Researcher: What kind of surface does the binder cover on its target?

Modeller: A largely helical, hydrophobic patch, bordered by loops and acidic side chains, on a eukaryotic pyridine nucleotide-disulphide oxidoreductase dimerisation domain-containing protein. The 87-residue minibinder lies across it mainly through its second helix. All structures and binding effects discussed here are predicted, not measured.

Researcher: The target sequence is: MEYSDVSTTVFTPLEYGCVGYSEEAAVKKFGRENLKIFASEFTPLFWNFANRKGTCYAKLIVKKEDDVVIGFHYLGPDAAEVTQGFGVVIKLKAKKSDLDNVVGIHPSVAEEIVQMSTWK

The starting design, our initial running best, is: SPIVTVEKDGNVVTIDEYGNILKRIDKNGNDITNEPQPDYSKLRKYSKKFRKKYKKLKSPKQRKILMILYRIYIRFYMKYILPLENQ

Computed backbone of the complex, before any changes:
């Protein structure tokens, strides 16, 4: 539709990555009442060390029935590497509880994603 | 199992699970492992924390997840944090 629909201009300083279901597709397939959607905005701790500003974004889409993570969305540095890693997490059929159990060892982008605890 | 990372300058650095540097190759293919290196002490501290957590996890699936997070962190560290620490 719009020529500005190319999202490259929106994410010039940050990169976007996703794997699995989008929120819209998951809601259409499973119903919103059957999902946990974790989302957080954050500034990576290492950017503060570098005196860099900005906000990253992460979303996890989880089925309530079996706690399995079925979607991952990320806006931040090195999105390809982060998304590749979380693609494997989804392939393993990781549960949100699995992620909760591995959290708490380091200040990283991956830990910020894993430690999200509130959902809609 | 060793992790292959890339530093900001393009050097390819292979690291073991303890944070030890196994090999450093510059962008021309030269082995620079024994040349002066950046300070990797914070990498070793993080690797020690990772090893402690890894040993405590009983679930093979959770161990794999932790390894994925570790690899993401190490690659971020080598690319973004290490250069700033060595200015």
């Amino acid at each position: 539709m719009e020529y500005s629909d190319v999202s490259t201009t929106v994410f010039t300083p940050l990169e976007y990555g996703c794997v699995g279901y989008s929120e819209e597709a998951a809601v259409k397939k499973f119903g919103r009442e059957n999902l946990k959607i974790f989302a957080s905005e954050f500034t990576p701790l290492f950017w503060n060390f570098a005196n860099r500003k900005g906000t990253c974004y992460a979303k996890l889409i989880v089925k309530k029935e079996d706690d399995v993570v079925i979607g991952f969305h990320y806006l931040g540095p090195d999105a390809a590497e982060v998304t590749q890693g979380f693609g494997v997490v989804i392939k393993l059929k990781a549960k949100k509880s699995d992620l909760d159990n591995v959290v708490g060892i380091h200040p990283s982008v991956a830990e910020e994603i894993v430690q999200m605890s509130t959902w809609k | 199992s060793p992790i292959v990372t890339v530093e900001k300058d393009g050097n390819v650095v292979t690291i073991d699970e303890y944070g030890n540097i196994l090999k450093r190759i510059d962008k021309n293919g030269n082995d620079i492992t024994n040349e002066p290196q950046p300070d990797y002490s914070k990498l070793r501290k993080y690797s020690k924390k990772f090893r402690k957590k890894y040993k405590k996890l009983k679930s093979p699936k959770q161990r794999k997840i932790l390894m994925i997070l570790y690899r993401i962190y190490i690659r971020f560290y080598m690319k973004y944090i290490l250069p700033l620490e060595n200015q």

Each trial alters the binder and is compared with the running best, which changes only when a variant scores above it. What does Q62->Y do?

Modeller: It is predicted to be severely damaging. Binder Q62, in the second helix, hydrogen-bonds to target D98 and rests against target N101 and V102. Tyrosine yields no reliable bound structure, so I can only infer that its ring is a poor substitute for the slim, polar amide.

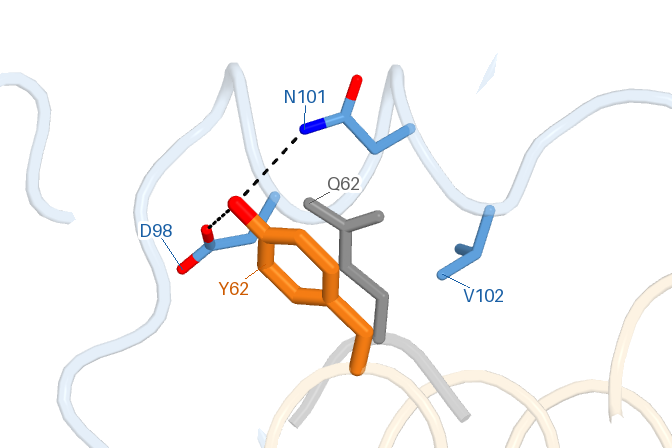
Binder Q62->Y beside target D98, N101 and V102, with the old side chain gray, the new one orange and target residues blue. The close-ups each come from a single predicted structure, whose polar contacts are dashed; some don't hold up in repeat predictions, and the text doesn't count them.

Researcher: What about Y46->I together with F76->W?

Modeller: The pair scores below the running best. Binder Y46, in the first helix, grazes target H106, while isoleucine finds no lasting partner. Binder F76, in the second helix, nestles among target F46, P77, D78, V82 and V109, but tryptophan keeps only F46. The larger ring may fit poorly, though this trial cannot separate the replacements.

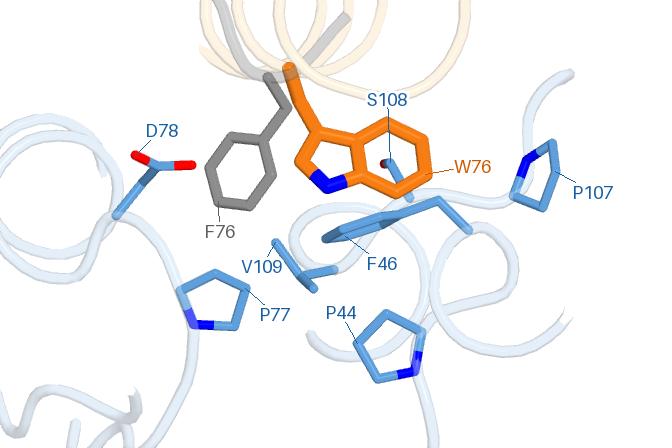
Binder F76->W among target residues including F46, P77, D78 and V109.

Researcher: How does L57->F fare?

Modeller: It is expected to reduce affinity sharply. Binder L57 sits in the loop between the helices, against target V102. Phenylalanine also reaches target N101, but binder Q62 loses its packing against target D98 and V102, and binder I65 leaves target L99. The ring may gain its contact by displacing useful neighbours.

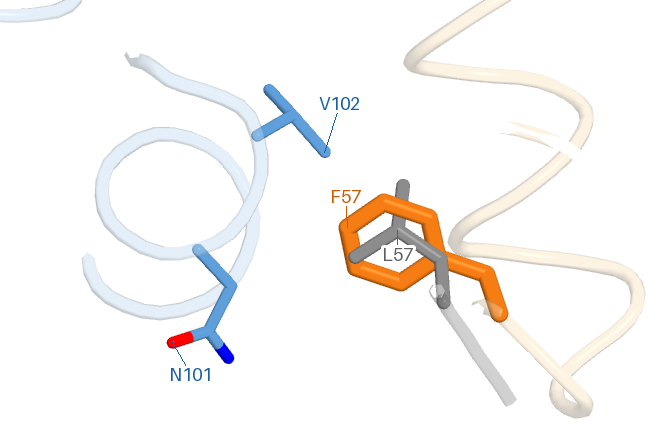
Binder L57->F next to target N101 and V102.

Researcher: And K53->R, in the first helix?

Modeller: That is predicted to be tolerated, with no real gain, so lysine stays. Binder K53 hydrogen-bonds to the backbone of target N101 and leans on V102. Arginine keeps that bond and trades the packing for a backbone bond to target V103. Either long, positive side chain seems suited to these backbone oxygens.

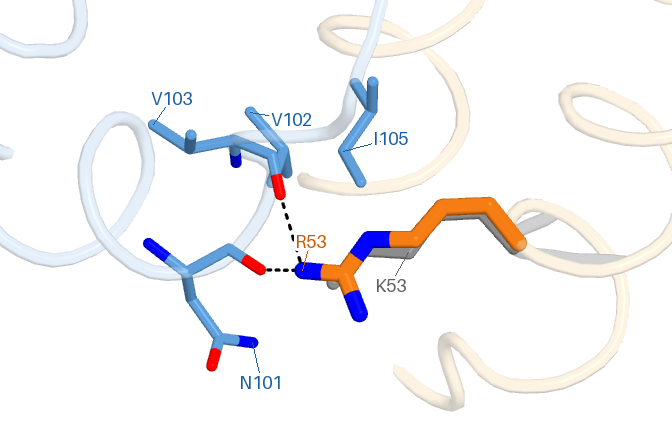
Binder K53->R with target N101, V102, V103 and I105.

Researcher: What happens with Q62->W and K64->F?

Modeller: Together they are computed to be highly unfavorable. Beforehand, binder Q62 hydrogen-bonds to target D98, and binder K64 lies against target L92. With the aromatic pair, the binder cannot be placed with confidence. This echoes Q62->Y, although the phenylalanine may contribute.

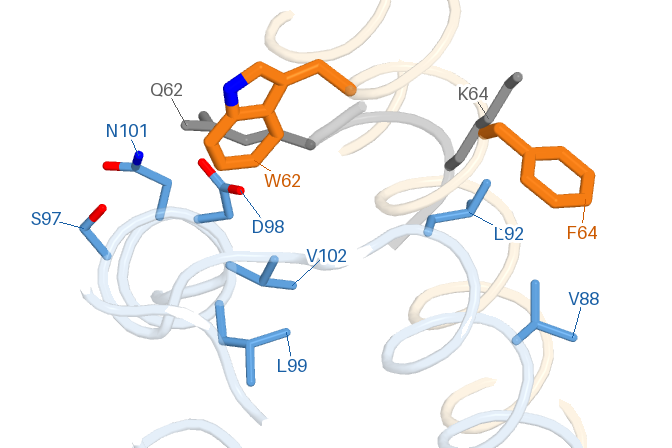
Binder Q62->W and K64->F near target L92, D98, N101 and V102.

Researcher: How about L57->A with K61->N?

Modeller: This trial is predicted to diminish binding greatly. Alanine gives up the loop's contact with target V102. Binder K61, early in the second helix, forms a salt bridge with target D98, whereas asparagine only brushes target L92. Binder Q62 also loses its hydrogen bond to target D98, suggesting that this whole end loosens.

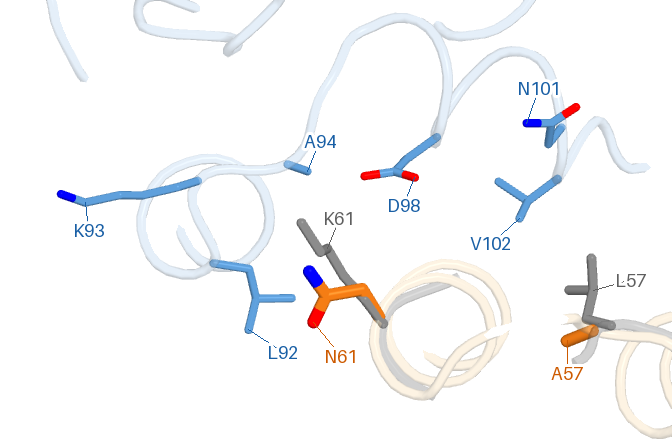
Binder L57->A and K61->N near target L92, D98 and V102.

Researcher: What comes of K64->A with L69->F?

Modeller: The pair is predicted to boost binding and becomes the running best. Alanine retains only a faint touch on target L92. At binder position 69, phenylalanine keeps leucine's contacts with target F86, A110 and V114 and adds V102, plausibly filling this hydrophobic area better. Binder Y46 and K49 also settle against target I105, while binder K61 loses its salt bridge. Neither replacement is tested alone, so the credit belongs to the pair.

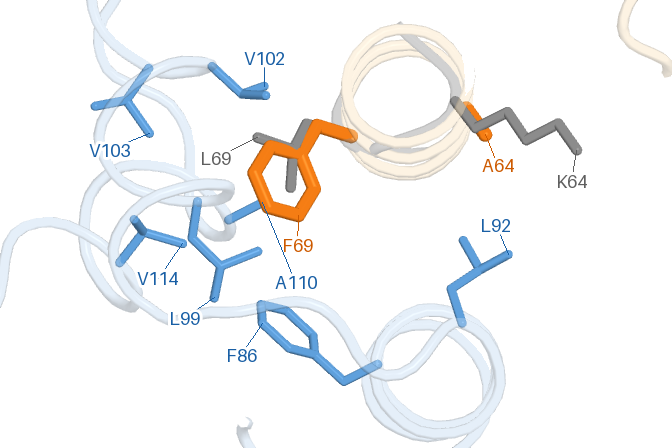
Binder K64->A and L69->F with target F86, L92, V102, A110 and V114.

Researcher: On that background, what do K53->Y and I65->Y do?

Modeller: They score far below the running best. Binder K53 bonds to the backbone of target N101, and binder I65 tucks against target A94, L99 and V102. The double tyrosine variant has no trustworthy bound arrangement. Crowding or loss of the backbone bond could be responsible, but there are no new contacts to judge by.

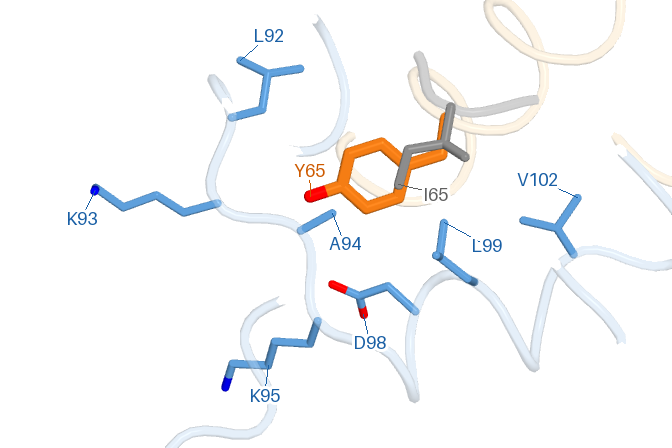
Binder I65->Y near target A94, D98, L99 and V102.

Researcher: And R75->Y, further along the second helix?

Modeller: It is expected to enhance affinity, and joins A64 and F69 in the running best. Binder R75 forms a salt bridge with target E81. Tyrosine still lies against E81, and also packs against and hydrogen-bonds to target D78. A ring with a hydroxyl apparently serves this acidic edge better than a flexible positive charge.

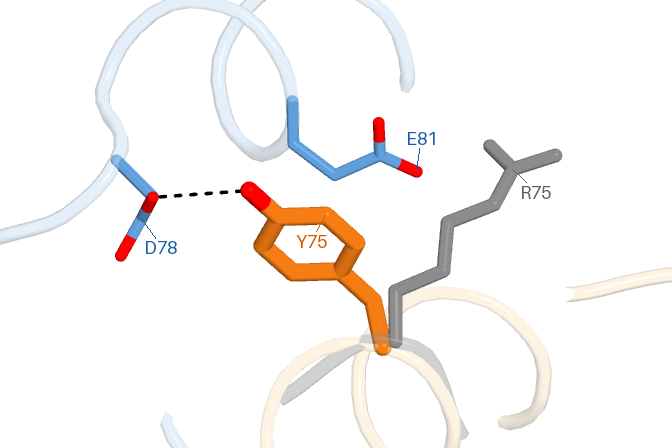
Binder R75->Y beside target D78 and E81.

Researcher: What is the effect of F76->I?

Modeller: It is computed to be unfavorable. Isoleucine holds on to target F46 and D78 but loses the ring's contacts with P77, V82 and V109. Hydrophobicity alone seems insufficient, as the shorter, branched side chain cannot span the same surface.

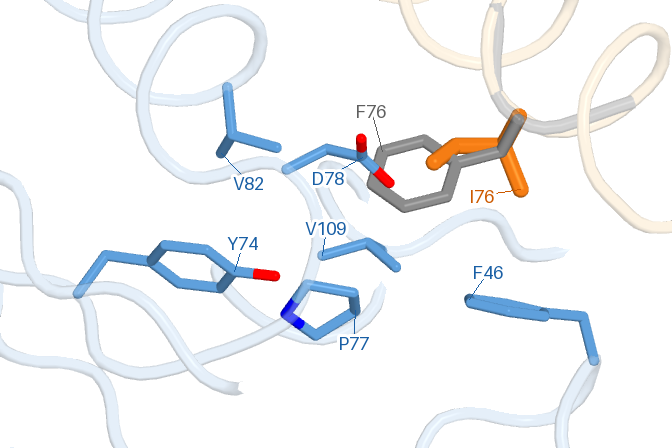
Binder F76->I among target F46, P77, D78, V82 and V109.

Researcher: And F76->A?

Modeller: Alanine scores far below the running best. Of phenylalanine's partners, only target F46 remains. The drop exceeds that for isoleucine, which fits the idea that removing more side chain leaves more of this site empty.

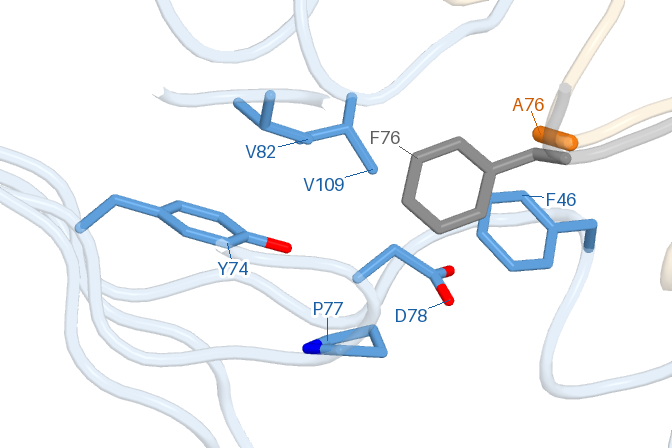
Binder F76->A with target F46, P77, D78, V82 and V109.

Researcher: What does A64->G change?

Modeller: It scores about level with the running best, so alanine remains. The light touch on target L92 disappears, while binder K61 regains its salt bridge with target D98. Glycine usually costs helix stability, but any such cost is either small or offset here.

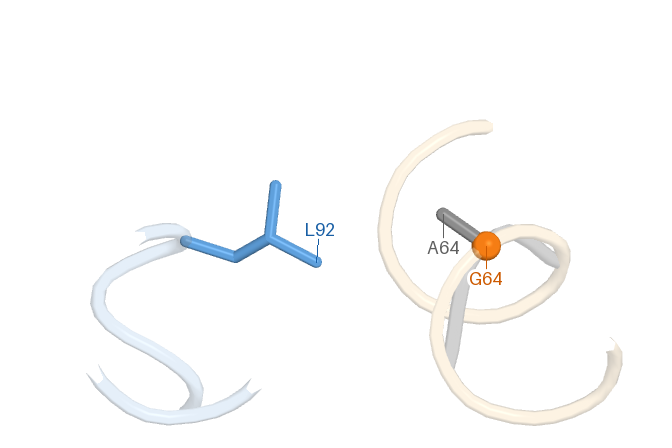
Binder A64->G beside target L92.

Researcher: How does K61->F combined with F69->L turn out?

Modeller: It is predicted to be very damaging. In the running best, binder K61 hydrogen-bonds to the backbone of target L92 and K93. Phenylalanine cannot, and instead lies against target L92, A94 and D98. Leucine at binder position 69 keeps target A110 and V114 but loses F86 and V102. Both the lost polar bonds and the thinner packing may matter.

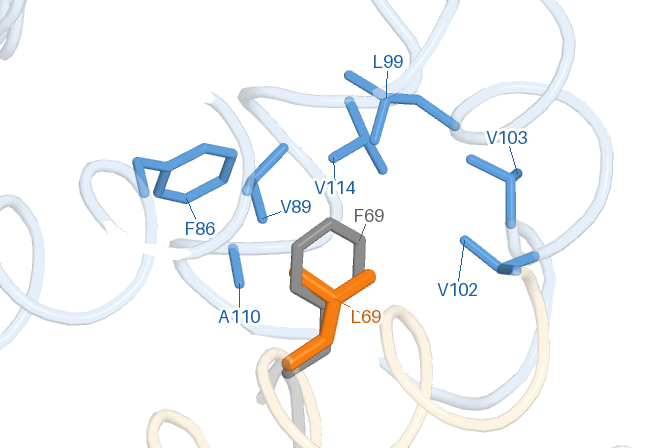
Binder F69->L among target F86, V102, A110 and V114.

Researcher: What about L84->K, near the end of the second helix?

Modeller: Predicted binding is essentially unchanged, and leucine is retained. Binder L84 touches target F49 and A50, while lysine touches just F49. Its long carbon chain may stand in for leucine at this rim, leaving the charge in water.

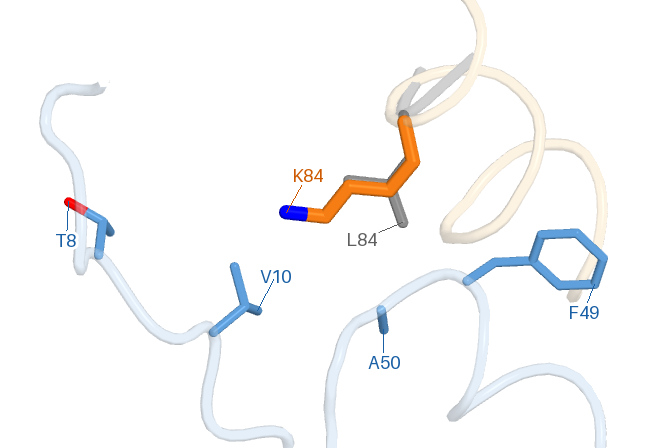
Binder L84->K near target V10, F49 and A50.

Researcher: And Q62->E with Y75->K?

Modeller: That combination is expected to reduce affinity substantially. Glutamate hydrogen-bonds to target N101, but puts a negative charge beside target D98, glutamine's former bonding partner. Lysine makes a salt bridge with target E81 while giving up tyrosine's hold on target D78. Charge repulsion and that lost hold are both plausible causes.

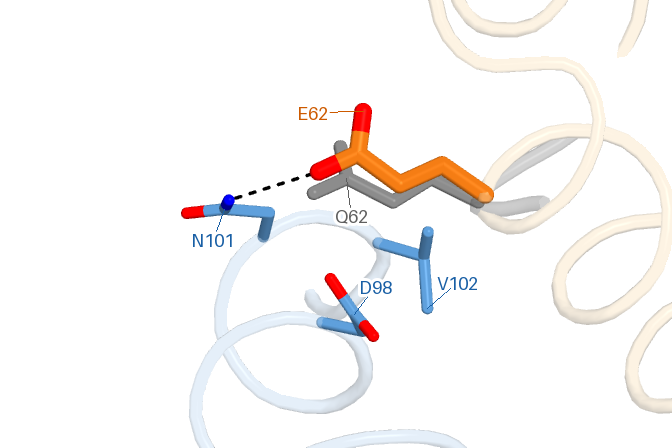
Binder Q62->E beside target D98, N101 and V102.

Researcher: What follows from L57->S with Q62->K?

Modeller: The result is computed to be strongly unfavorable. Serine loses leucine's glancing contacts with target N101 and V102. Lysine, despite its complementary charge, only skims target D98, where glutamine makes a hydrogen bond. Binder I65 also comes away from target L99 and V102. In this pairing, opposite charge does not appear to make up for lost fit.

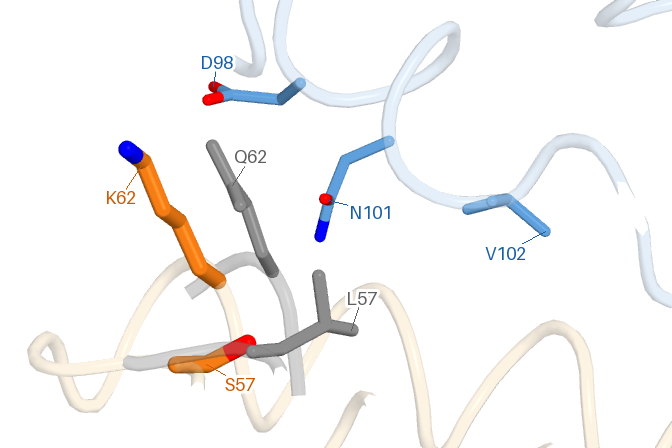
Binder L57->S and Q62->K with target D98, N101 and V102.

Researcher: How do F76->L and K79->N fare?

Modeller: They are predicted to diminish binding drastically. The replacements remove the ring that spans target F46 to V109 and the charge that pairs with target D78. No dependable complex emerges, so the new contacts are unknown. The other binder F76 variants make the ring a likely factor, but the part played by binder K79 is unresolved.

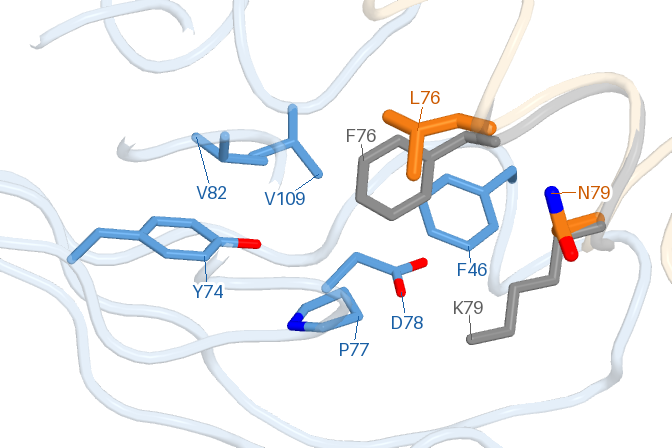
Binder F76->L and K79->N near target F46, P77, D78, V82 and V109.

Researcher: What about K49->A with L84->N?

Modeller: The pair is predicted to be tolerated, scoring about the same, and is not carried forward. Binder K49, in the first helix, rests on target I105, which alanine hardly reaches. Asparagine keeps leucine's contact with target F49 and drops A50. These outlying contacts seem to contribute little.

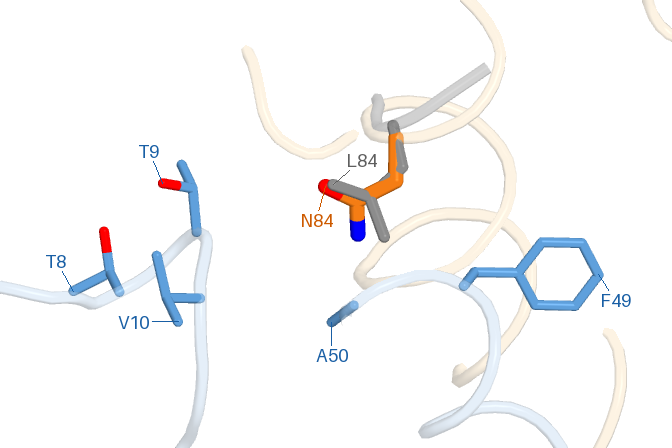
Binder L84->N alongside target V10, F49 and A50.

Researcher: Which design is best overall?

Modeller: The one carrying K64->A, L69->F and R75->Y, which scores above the start and has a confidently predicted interface.

Its sequence is: SPIVTVEKDGNVVTIDEYGNILKRIDKNGNDITNEPQPDYSKLRKYSKKFRKKYKKLKSPKQRAILMIFYRIYIYFYMKYILPLENQ

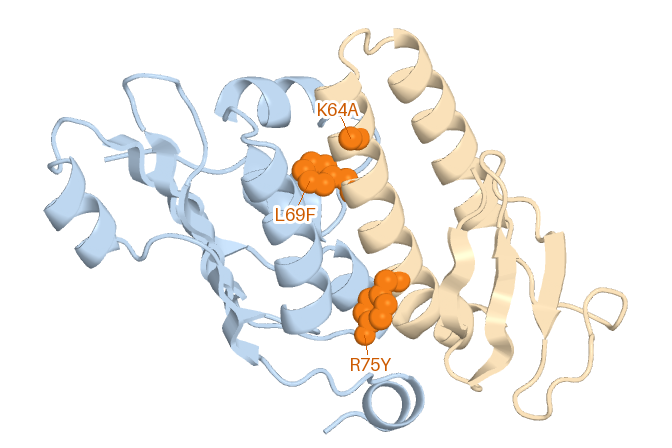
The whole final complex, with the target pale blue, the binder pale orange and side chains that differ from the start as orange spheres.

Researcher: So what does this target want from a binder?

Modeller: The predictions favor a helix with a hydrophobic face and well-placed polar groups at its edges. Binder I65, L66, I68 and F69 cover the patch around target F86, V89, L99 and V102, though the support for F69 comes only from paired replacements. Binder position 76 favors phenylalanine against target F46, P77, V82 and V109, as every variant with something smaller or larger there scores lower.

At one acidic edge, binder position 75 favors tyrosine over arginine, joining binder K79 and Y80 around target D78. At the other, position 62 favors glutamine bonded to target D98, with binder K53 and K61 reaching nearby backbone. Arginine also serves at 53, and leucine is the best option tried in the loop at 57.

The predictions argue against resizing binder L57 or F76 and against tyrosine at 62. With less certainty, because the replacements come in pairs, they disfavor tryptophan or either charge at 62 and aromatic rings at 53, 61 and 65. Binder positions 49, 64 and 84 look the most permissive, accepting some replacements with little change in predicted binding.